Biochemist: The target is a Panacea domain-containing protein from Anaerostipes.

Its sequence is: MYNAVDVADYIVDRCAGLGRPVSNLQLQKILYYVQLNFLRRFDECAFWDDIQAWRHGPVVKEVYYKYNIFGRHAIVPRIMQSTEGLFSARDKNLIDNVTDACIALDPWELVERSHKVGGPWHQSFNGNFDKVIPKEVMRKYAREH

The starting minibinder is: RPLSPPDDLDAVYRRLRRRAPRFDPDERKLFRKFRSYARDARRAFAAGDERDYWMAADIASSIADRLFRALRRR

Structure prediction before any mutation:
Amino acid sequence: MYNAVDVADYIVDRCAGLGRPVSNLQLQKILYYVQLNFLRRFDECAFWDDIQAWRHGPVVKEVYYKYNIFGRHAIVPRIMQSTEGLFSARDKNLIDNVTDACIALDPWELVERSHKVGGPWHQSFNGNFDKVIPKEVMRKYAREH
Amino acid sequence: RPLSPPDDLDAVYRRLRRRAPRFDPDERKLFRKFRSYARDARRAFAAGDERDYWMAADIASSIADRLFRALRRR
């Protein structure tokens, strides 16, 4: 189980290196689907950090504030974090496959998919405050889908 | 430094609105989504809600990009 910032840094660096840099919005949705796919494939969380239900979808708060300086623009890191060595081959393969599937979609499609009725975000979104999406809610959803 | 977010999205809105009579039904649905997220961004900007602003603006911009790509393919 990793720190979400390390997972995010890996994704950001890889996407920039491929000439496909991602925005903070896309990054948050990628992290959400990485966590779901780890639960689905391995019955393990990818990272221990909480995912919160914000108005525009699931967000890992610490990662959001790390990259919010880019606003809505693509994240182009000036200094590569060199996080590749932190991940096993199994874990890297799943993160990469989820990332590639997510960046093949338009960002608005990612947001709308994350809002699916009955999904973890939808079950947790309050509108009045930032509610944590319980890990058990995510695990149950991953088992059924 | 934040910016003039409403000005940016307003310019995009005006460009899309000029083309709106030519949208097919799927494109019209996307244009309605664009307008909704652009309103969200404007409200967030007026409220000083930077995080909701950036997210709403990013979503709106991505819809606009899709619509402009569709128009170029004609």
């Amino acid at each position: 189980m990793y720190n979400a910032v390390d997972v995010a840094d890996y994704i950001v660096d890889r996407c920039a290196g491929l000439g496909r840099p991602v925005s903070n919005l896309q990054l948050q949705k990628i992290l959400y689907y990485v966590q779901l796919n780890f639960l689905r494939r391995f019955d393990e969380c990818a990272f221990w950090d909480d995912i919160q239900a914000w108005r525009h979808g699931p967000v890992v708060k610490e990662v959001y504030y790390k990259y919010n300086i880019f606003g809505r623009h693509a994240i182009v890191p000036r200094i590569m974090q060199s996080t590749e060595g932190l991940f096993s081959a199994r874990d890297k393969n799943l993160i990469d496959n989820v990332t590639d599937a997510c960046i093949a979609l338009d960002p608005w499609e990612l947001v709308e998919r994350s809002h699916k009725v009955g999904g973890p975000w939808h079950q947790s979104f309050n509108g009045n405050f930032d509610k944590v999406i319980p890990k058990e809610v995510m695990r149950k959803y991953a088992r059924e889908h | 430094r934040p910016l003039s977010p409403p000005d940016d999205l307003d310019a995009v809105y005006r460009r899309l609105r000029r083309r709106a009579p030519r949208f097919d039904p799927d494109e019209r649905k996307l244009f309605r989504k664009f307008r909704s997220y652009a309103r969200d961004a404007r409200r967030a900007f007026a409220a000083g809600d930077e995080r909701d602003y950036w997210m709403a603006a990013d979503i709106a911009s991505s819809i606009a990009d899709r619509l402009f790509r569709a128009l170029r393919r004609r």

Structural biologist: All structures here are computer models, and the effects on binding are predicted from them, not measured.

Biochemist: What do R51N and I59N do in the binder's third helix?

Structural biologist: R51 lies against target W54 and Y64 and pairs with D130, while I59 nestles among target L25, H56, W108 and V111. Predicted affinity decreases sharply. N51 trades the salt bridge for hydrogen bonds to target Y64 and Y65, and N59 only bonds to H56's backbone. Losing isoleucine's hydrophobic packing is a likely cost.

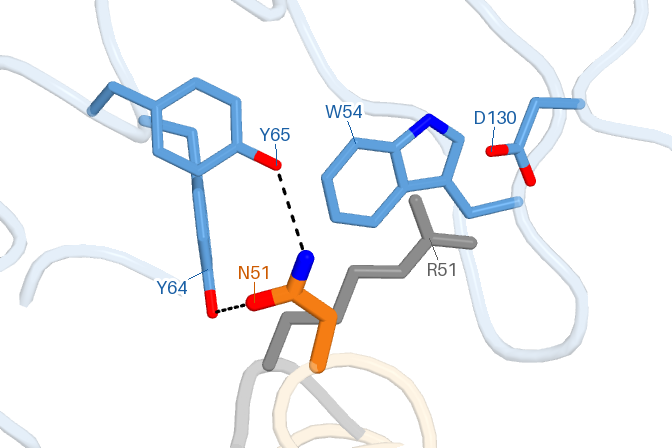
R51N is shown with the old side chain gray, the new one orange, and target W54, Y64, Y65 and D130 blue. Only one of the repeated predictions is pictured each time, with dashes for its possible hydrogen bonds; a bond that most other predictions lack is treated as absent in the text.

Biochemist: And R51H with D58P?

Structural biologist: Along the helix from R51, D58 hydrogen-bonds to target S23 and touches L25 and R72. This candidate scores far below the starting baseline. H51 contacts target Y64 and Y65, and P58 loses the S23 bond. Proline may also strain the helix.

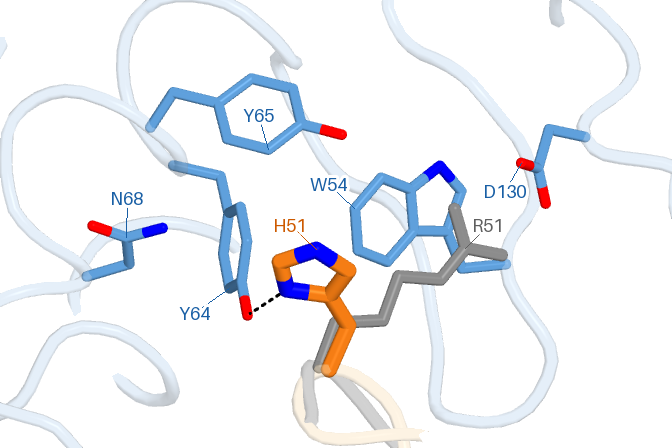
R51H is shown with target W54, Y64, Y65 and D130.

Biochemist: What about K33R and A56E?

Structural biologist: K33, in helix 2, pairs with target E112, and A56 grazes target H56. Predicted binding is essentially unchanged, so the baseline stays. R33 preserves the salt bridge. E56 hydrogen-bonds to H56, but binder Y37 loses contact there, perhaps offsetting the gain.

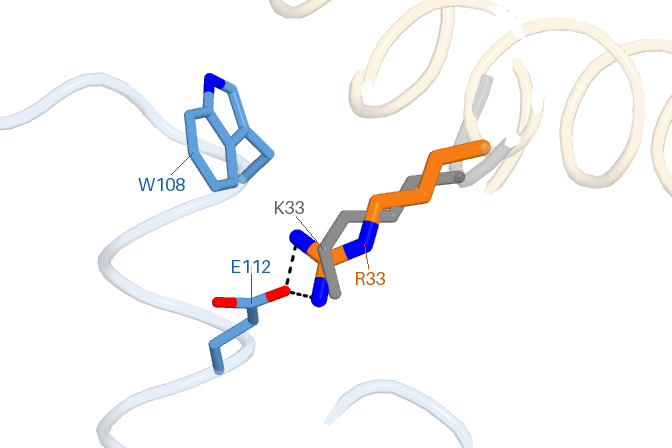
K33R appears beside target W108 and E112.

Biochemist: How do the binder substitutions W54N and I63L fare?

Structural biologist: Binder W54 rests on target G71 and R72, and I63 on target W108. Predicted affinity increases, making this the baseline. N54 touches G71, and L63 keeps a hydrophobic side chain against W108. The contacts don't explain the gain, and neither substitution can be credited alone.

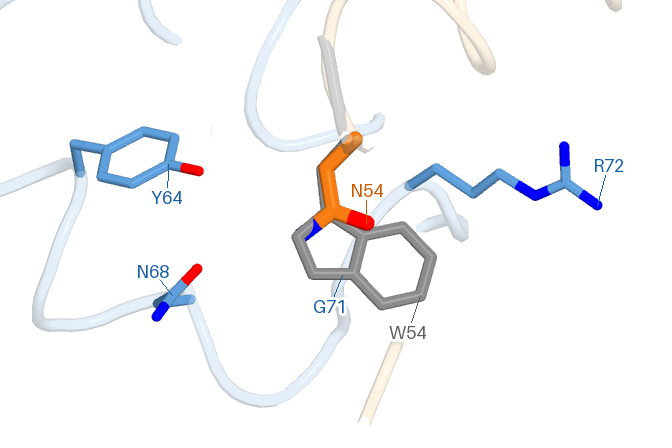
Binder W54N is drawn with target Y64, N68, G71 and R72.

Biochemist: What happens with D40E and S62N?

Structural biologist: D40, in helix 2, brushes target H56. S62 sits against target P107 and hydrogen-bonds to W108's backbone. The pair is predicted to impair binding. E40 gains a hydrogen bond to H56, but N62 loses the backbone bond, which may need serine's compact geometry.

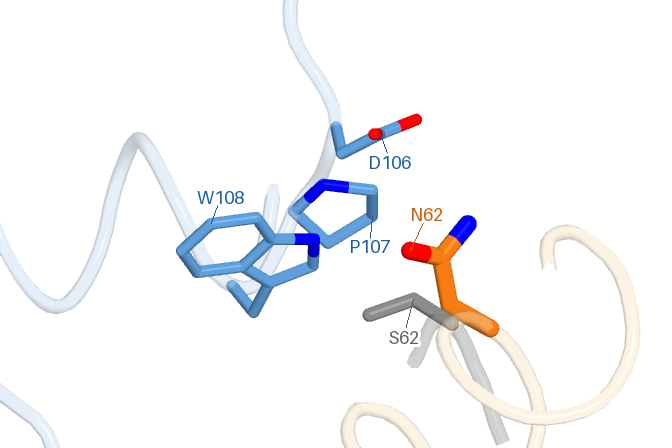
S62N appears with target D106, P107 and W108.

Biochemist: And R51E with S62L?

Structural biologist: These replace the binder's partners for target D130 and the W108 backbone. Predicted binding is weaker. E51 hydrogen-bonds to target Y65 instead, and L62 touches target L25, P107 and W108. Extra packing may not repay the lost backbone bond, and D130 could repel glutamate.

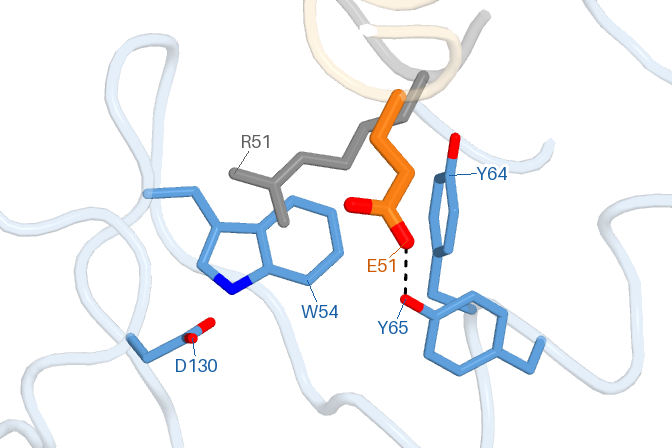
R51E is drawn with target W54, Y64, Y65 and D130.

Biochemist: What about A57E and S62T?

Structural biologist: A57 touches target R72, and S62 supplies that backbone bond. The candidate scores below the baseline. E57 forms a salt bridge with R72 while binder D8 loses its own. T62 contacts target P107 and W108 without the hydrogen bond, suggesting that a hydroxyl alone is insufficient.

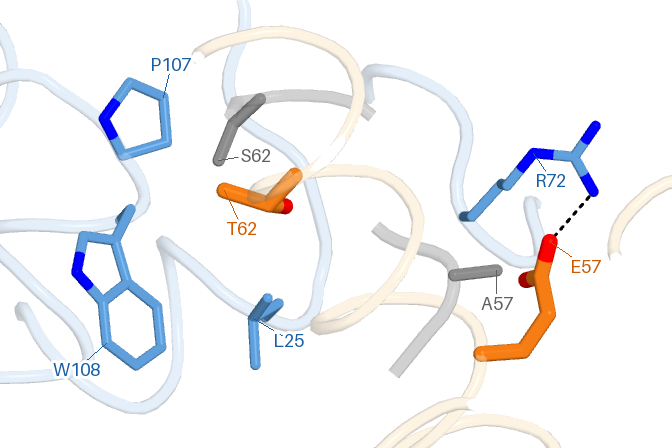
S62T and A57E appear with target L25, R72, P107 and W108.

Biochemist: How does N54F with I59V compare?

Structural biologist: N54 touches target G71, and I59 spans target L25, H56, W108 and V111. Predicted affinity decreases. F54 still meets G71, but V59 reaches only W108 and V111. Valine is probably too short to fill this hydrophobic patch.

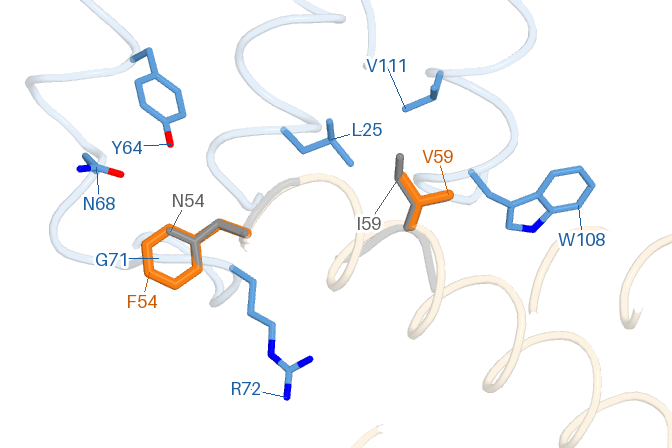
I59V and N54F are shown with target L25, G71, W108 and V111.

Biochemist: And D58S with I59Q?

Structural biologist: D58 bonds to target S23, beside I59 in that patch. Predicted binding is much weaker. S58 loses the bond, and Q59 keeps target L25, W108 and V111 but not H56. The missing bond and a polar amide in nonpolar surroundings could both contribute.

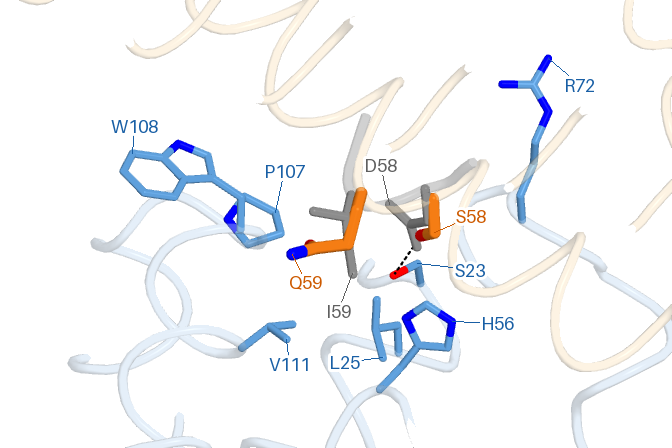
I59Q and D58S appear with target S23, L25, H56, W108 and V111.

Biochemist: What do L30Y and D52Y do?

Structural biologist: L30, in helix 2, leans on target W108, and D52 forms a salt bridge with target R55. The combination is predicted to diminish binding. Each tyrosine keeps its predecessor's neighbor, but Y52 has no charge to pair with R55, a plausible cost.

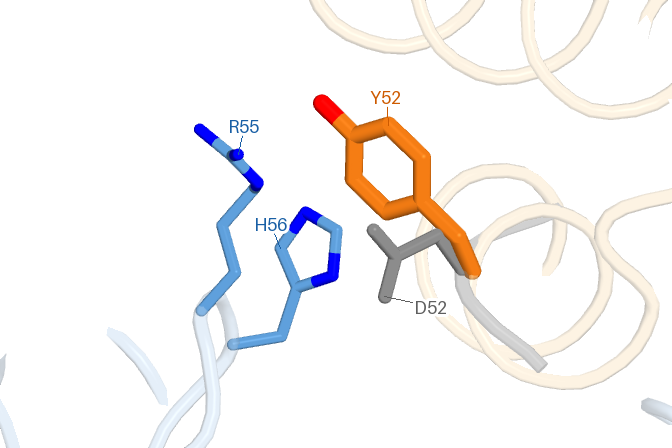
D52Y is drawn beside target R55 and H56.

Biochemist: What about R51H with D58N?

Structural biologist: In the baseline, R51 pairs with target D130 and D58 bonds to target S23. Predicted affinity decreases. H51 again contacts target Y64 and Y65, leaving W54 and D130. N58 keeps the S23 bond and adds one to target R72's backbone. Histidine's fit or the lost charge at 58 might be responsible.

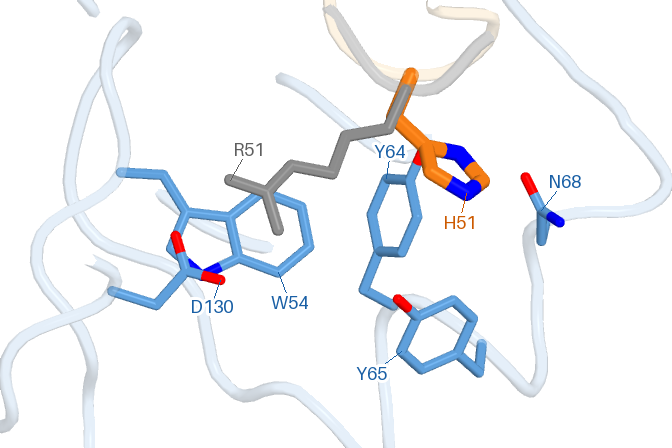
R51H appears among target W54, Y64, Y65, N68 and D130.

Biochemist: And A57Y with D58E?

Structural biologist: A57 meets target R72, and D58 meets target S23 and L25. This candidate is predicted to improve binding and becomes the baseline. Y57 and E58 keep those partners, binder Y37 gains a hydrogen bond to target E112, and binder D8 loses its salt bridge. Tyrosine may cover R72 better, or glutamate may reach S23 more comfortably.

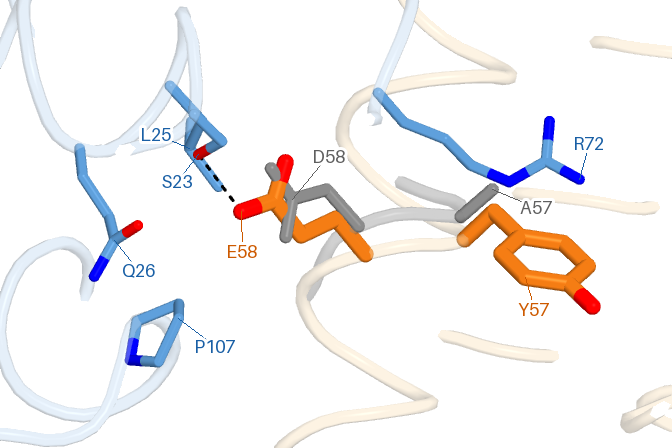
D58E and A57Y are shown with target S23, L25, Q26 and R72.

Biochemist: How do R51P and R66S fare?

Structural biologist: These arginines pair with target D130 and D106, respectively. The candidate scores about level with the baseline and isn't kept. P51 still rests on target W54 and Y64, while S66 hydrogen-bonds to target D106 and W108. Both salt bridges seem dispensable in this combination.

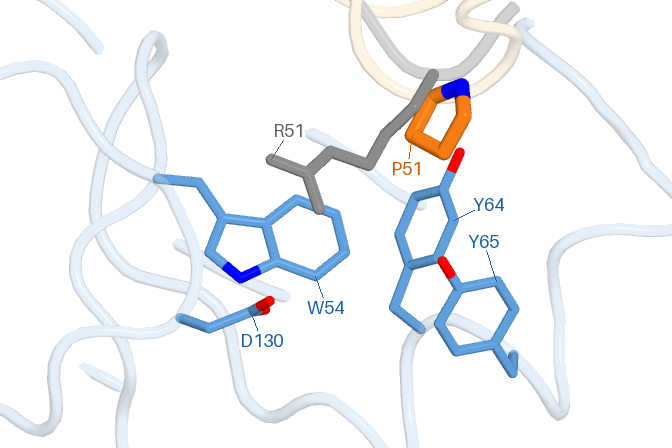
R51P is drawn with target W54, Y64, Y65 and D130.

Biochemist: What if R51P comes with M55Q?

Structural biologist: M55 shares target W54 and Y64 with R51 and also touches L25 and H56. Predicted affinity hardly moves, and the baseline stays. Q55 keeps only L25 and H56, while P51 contacts target W54, Y64 and Y65. A new hydrogen bond from binder D52 to H56 may help compensate.

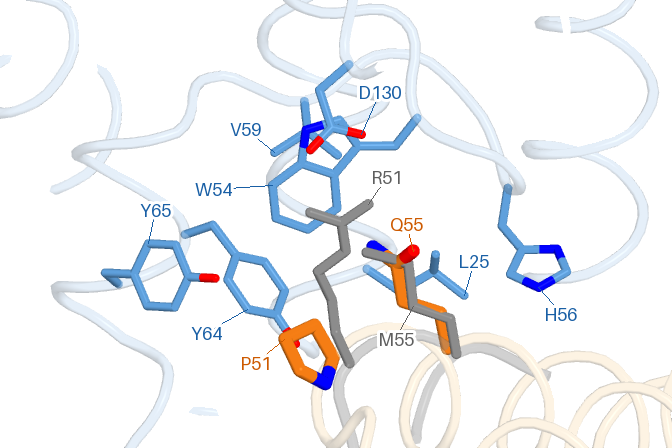
M55Q and R51P appear with target L25, W54, H56, Y64 and Y65.

Biochemist: And R51F with Y57L?

Structural biologist: R51 contacts target W54, Y64 and D130, and Y57 lies against target R72. Predicted binding is weaker. F51 loses D130 but adds target Y65 and N68, and L57 still touches R72. Leucine may suit arginine less well than a flat ring does, though the contacts don't settle it.

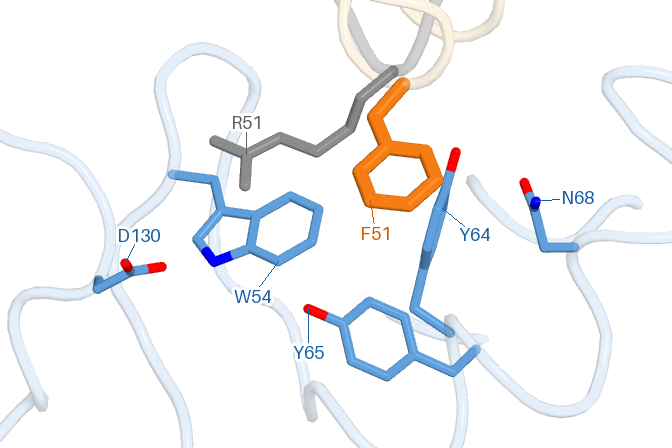
R51F is shown with target W54, Y64, Y65, N68 and D130.

Biochemist: What about D52E and L63D?

Structural biologist: D52 pairs with target R55, and L63 rests on target W108. The candidate scores far below the baseline. E52 keeps the salt bridge and bonds to target H56, but D63 scarcely reaches W108, and binder L30 loses it too. Replacing hydrophobic cover on that tryptophan with a charge is the likelier cause.

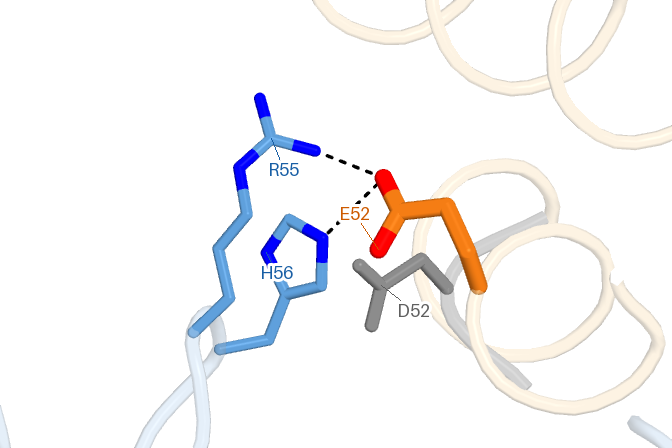
D52E appears beside target R55 and H56.

Biochemist: Which design comes out best overall?

Structural biologist: The one carrying W54N, I63L, A57Y and D58E, whose predicted binding is much stronger than the starting design's.

Its sequence is: RPLSPPDDLDAVYRRLRRRAPRFDPDERKLFRKFRSYARDARRAFAAGDERDYNMAYEIASSLADRLFRALRRR

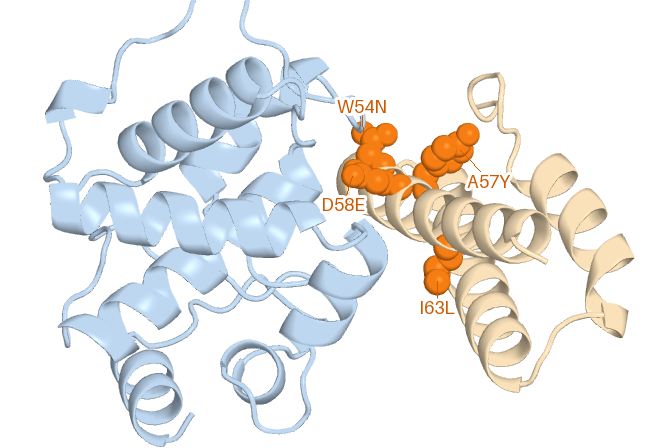
The final complex shows the target in pale blue and the binder in pale orange, with side chains that differ from the start as orange spheres.

Biochemist: So what does this target want from a binder?

Structural biologist: Substitutions come in pairs, so preferences at single positions are inferences. The predictions favor a hydrophobic face on helix 3, with isoleucine at 59 filling the patch of target L25, H56, W108 and V111, and leucine at 63 joining binder L30 against W108.

Around that core, they favor serine at 62 for the target's W108 backbone, glutamate at 58 for target S23, and asparagine at 54 and tyrosine at 57 beside target R72. An acid at 52 complements target R55, and a positive charge at 33 complements target E112. Binder positions 55 and 66 show some tolerance, and 51 accepts proline, although candidates with its other replacements score lower.

The predictions argue against shortening 59 or making it polar, putting an acid at 63, enlarging 62, or removing the acids at 52 and 58. Extra contacts alone are no assurance of stronger predicted binding.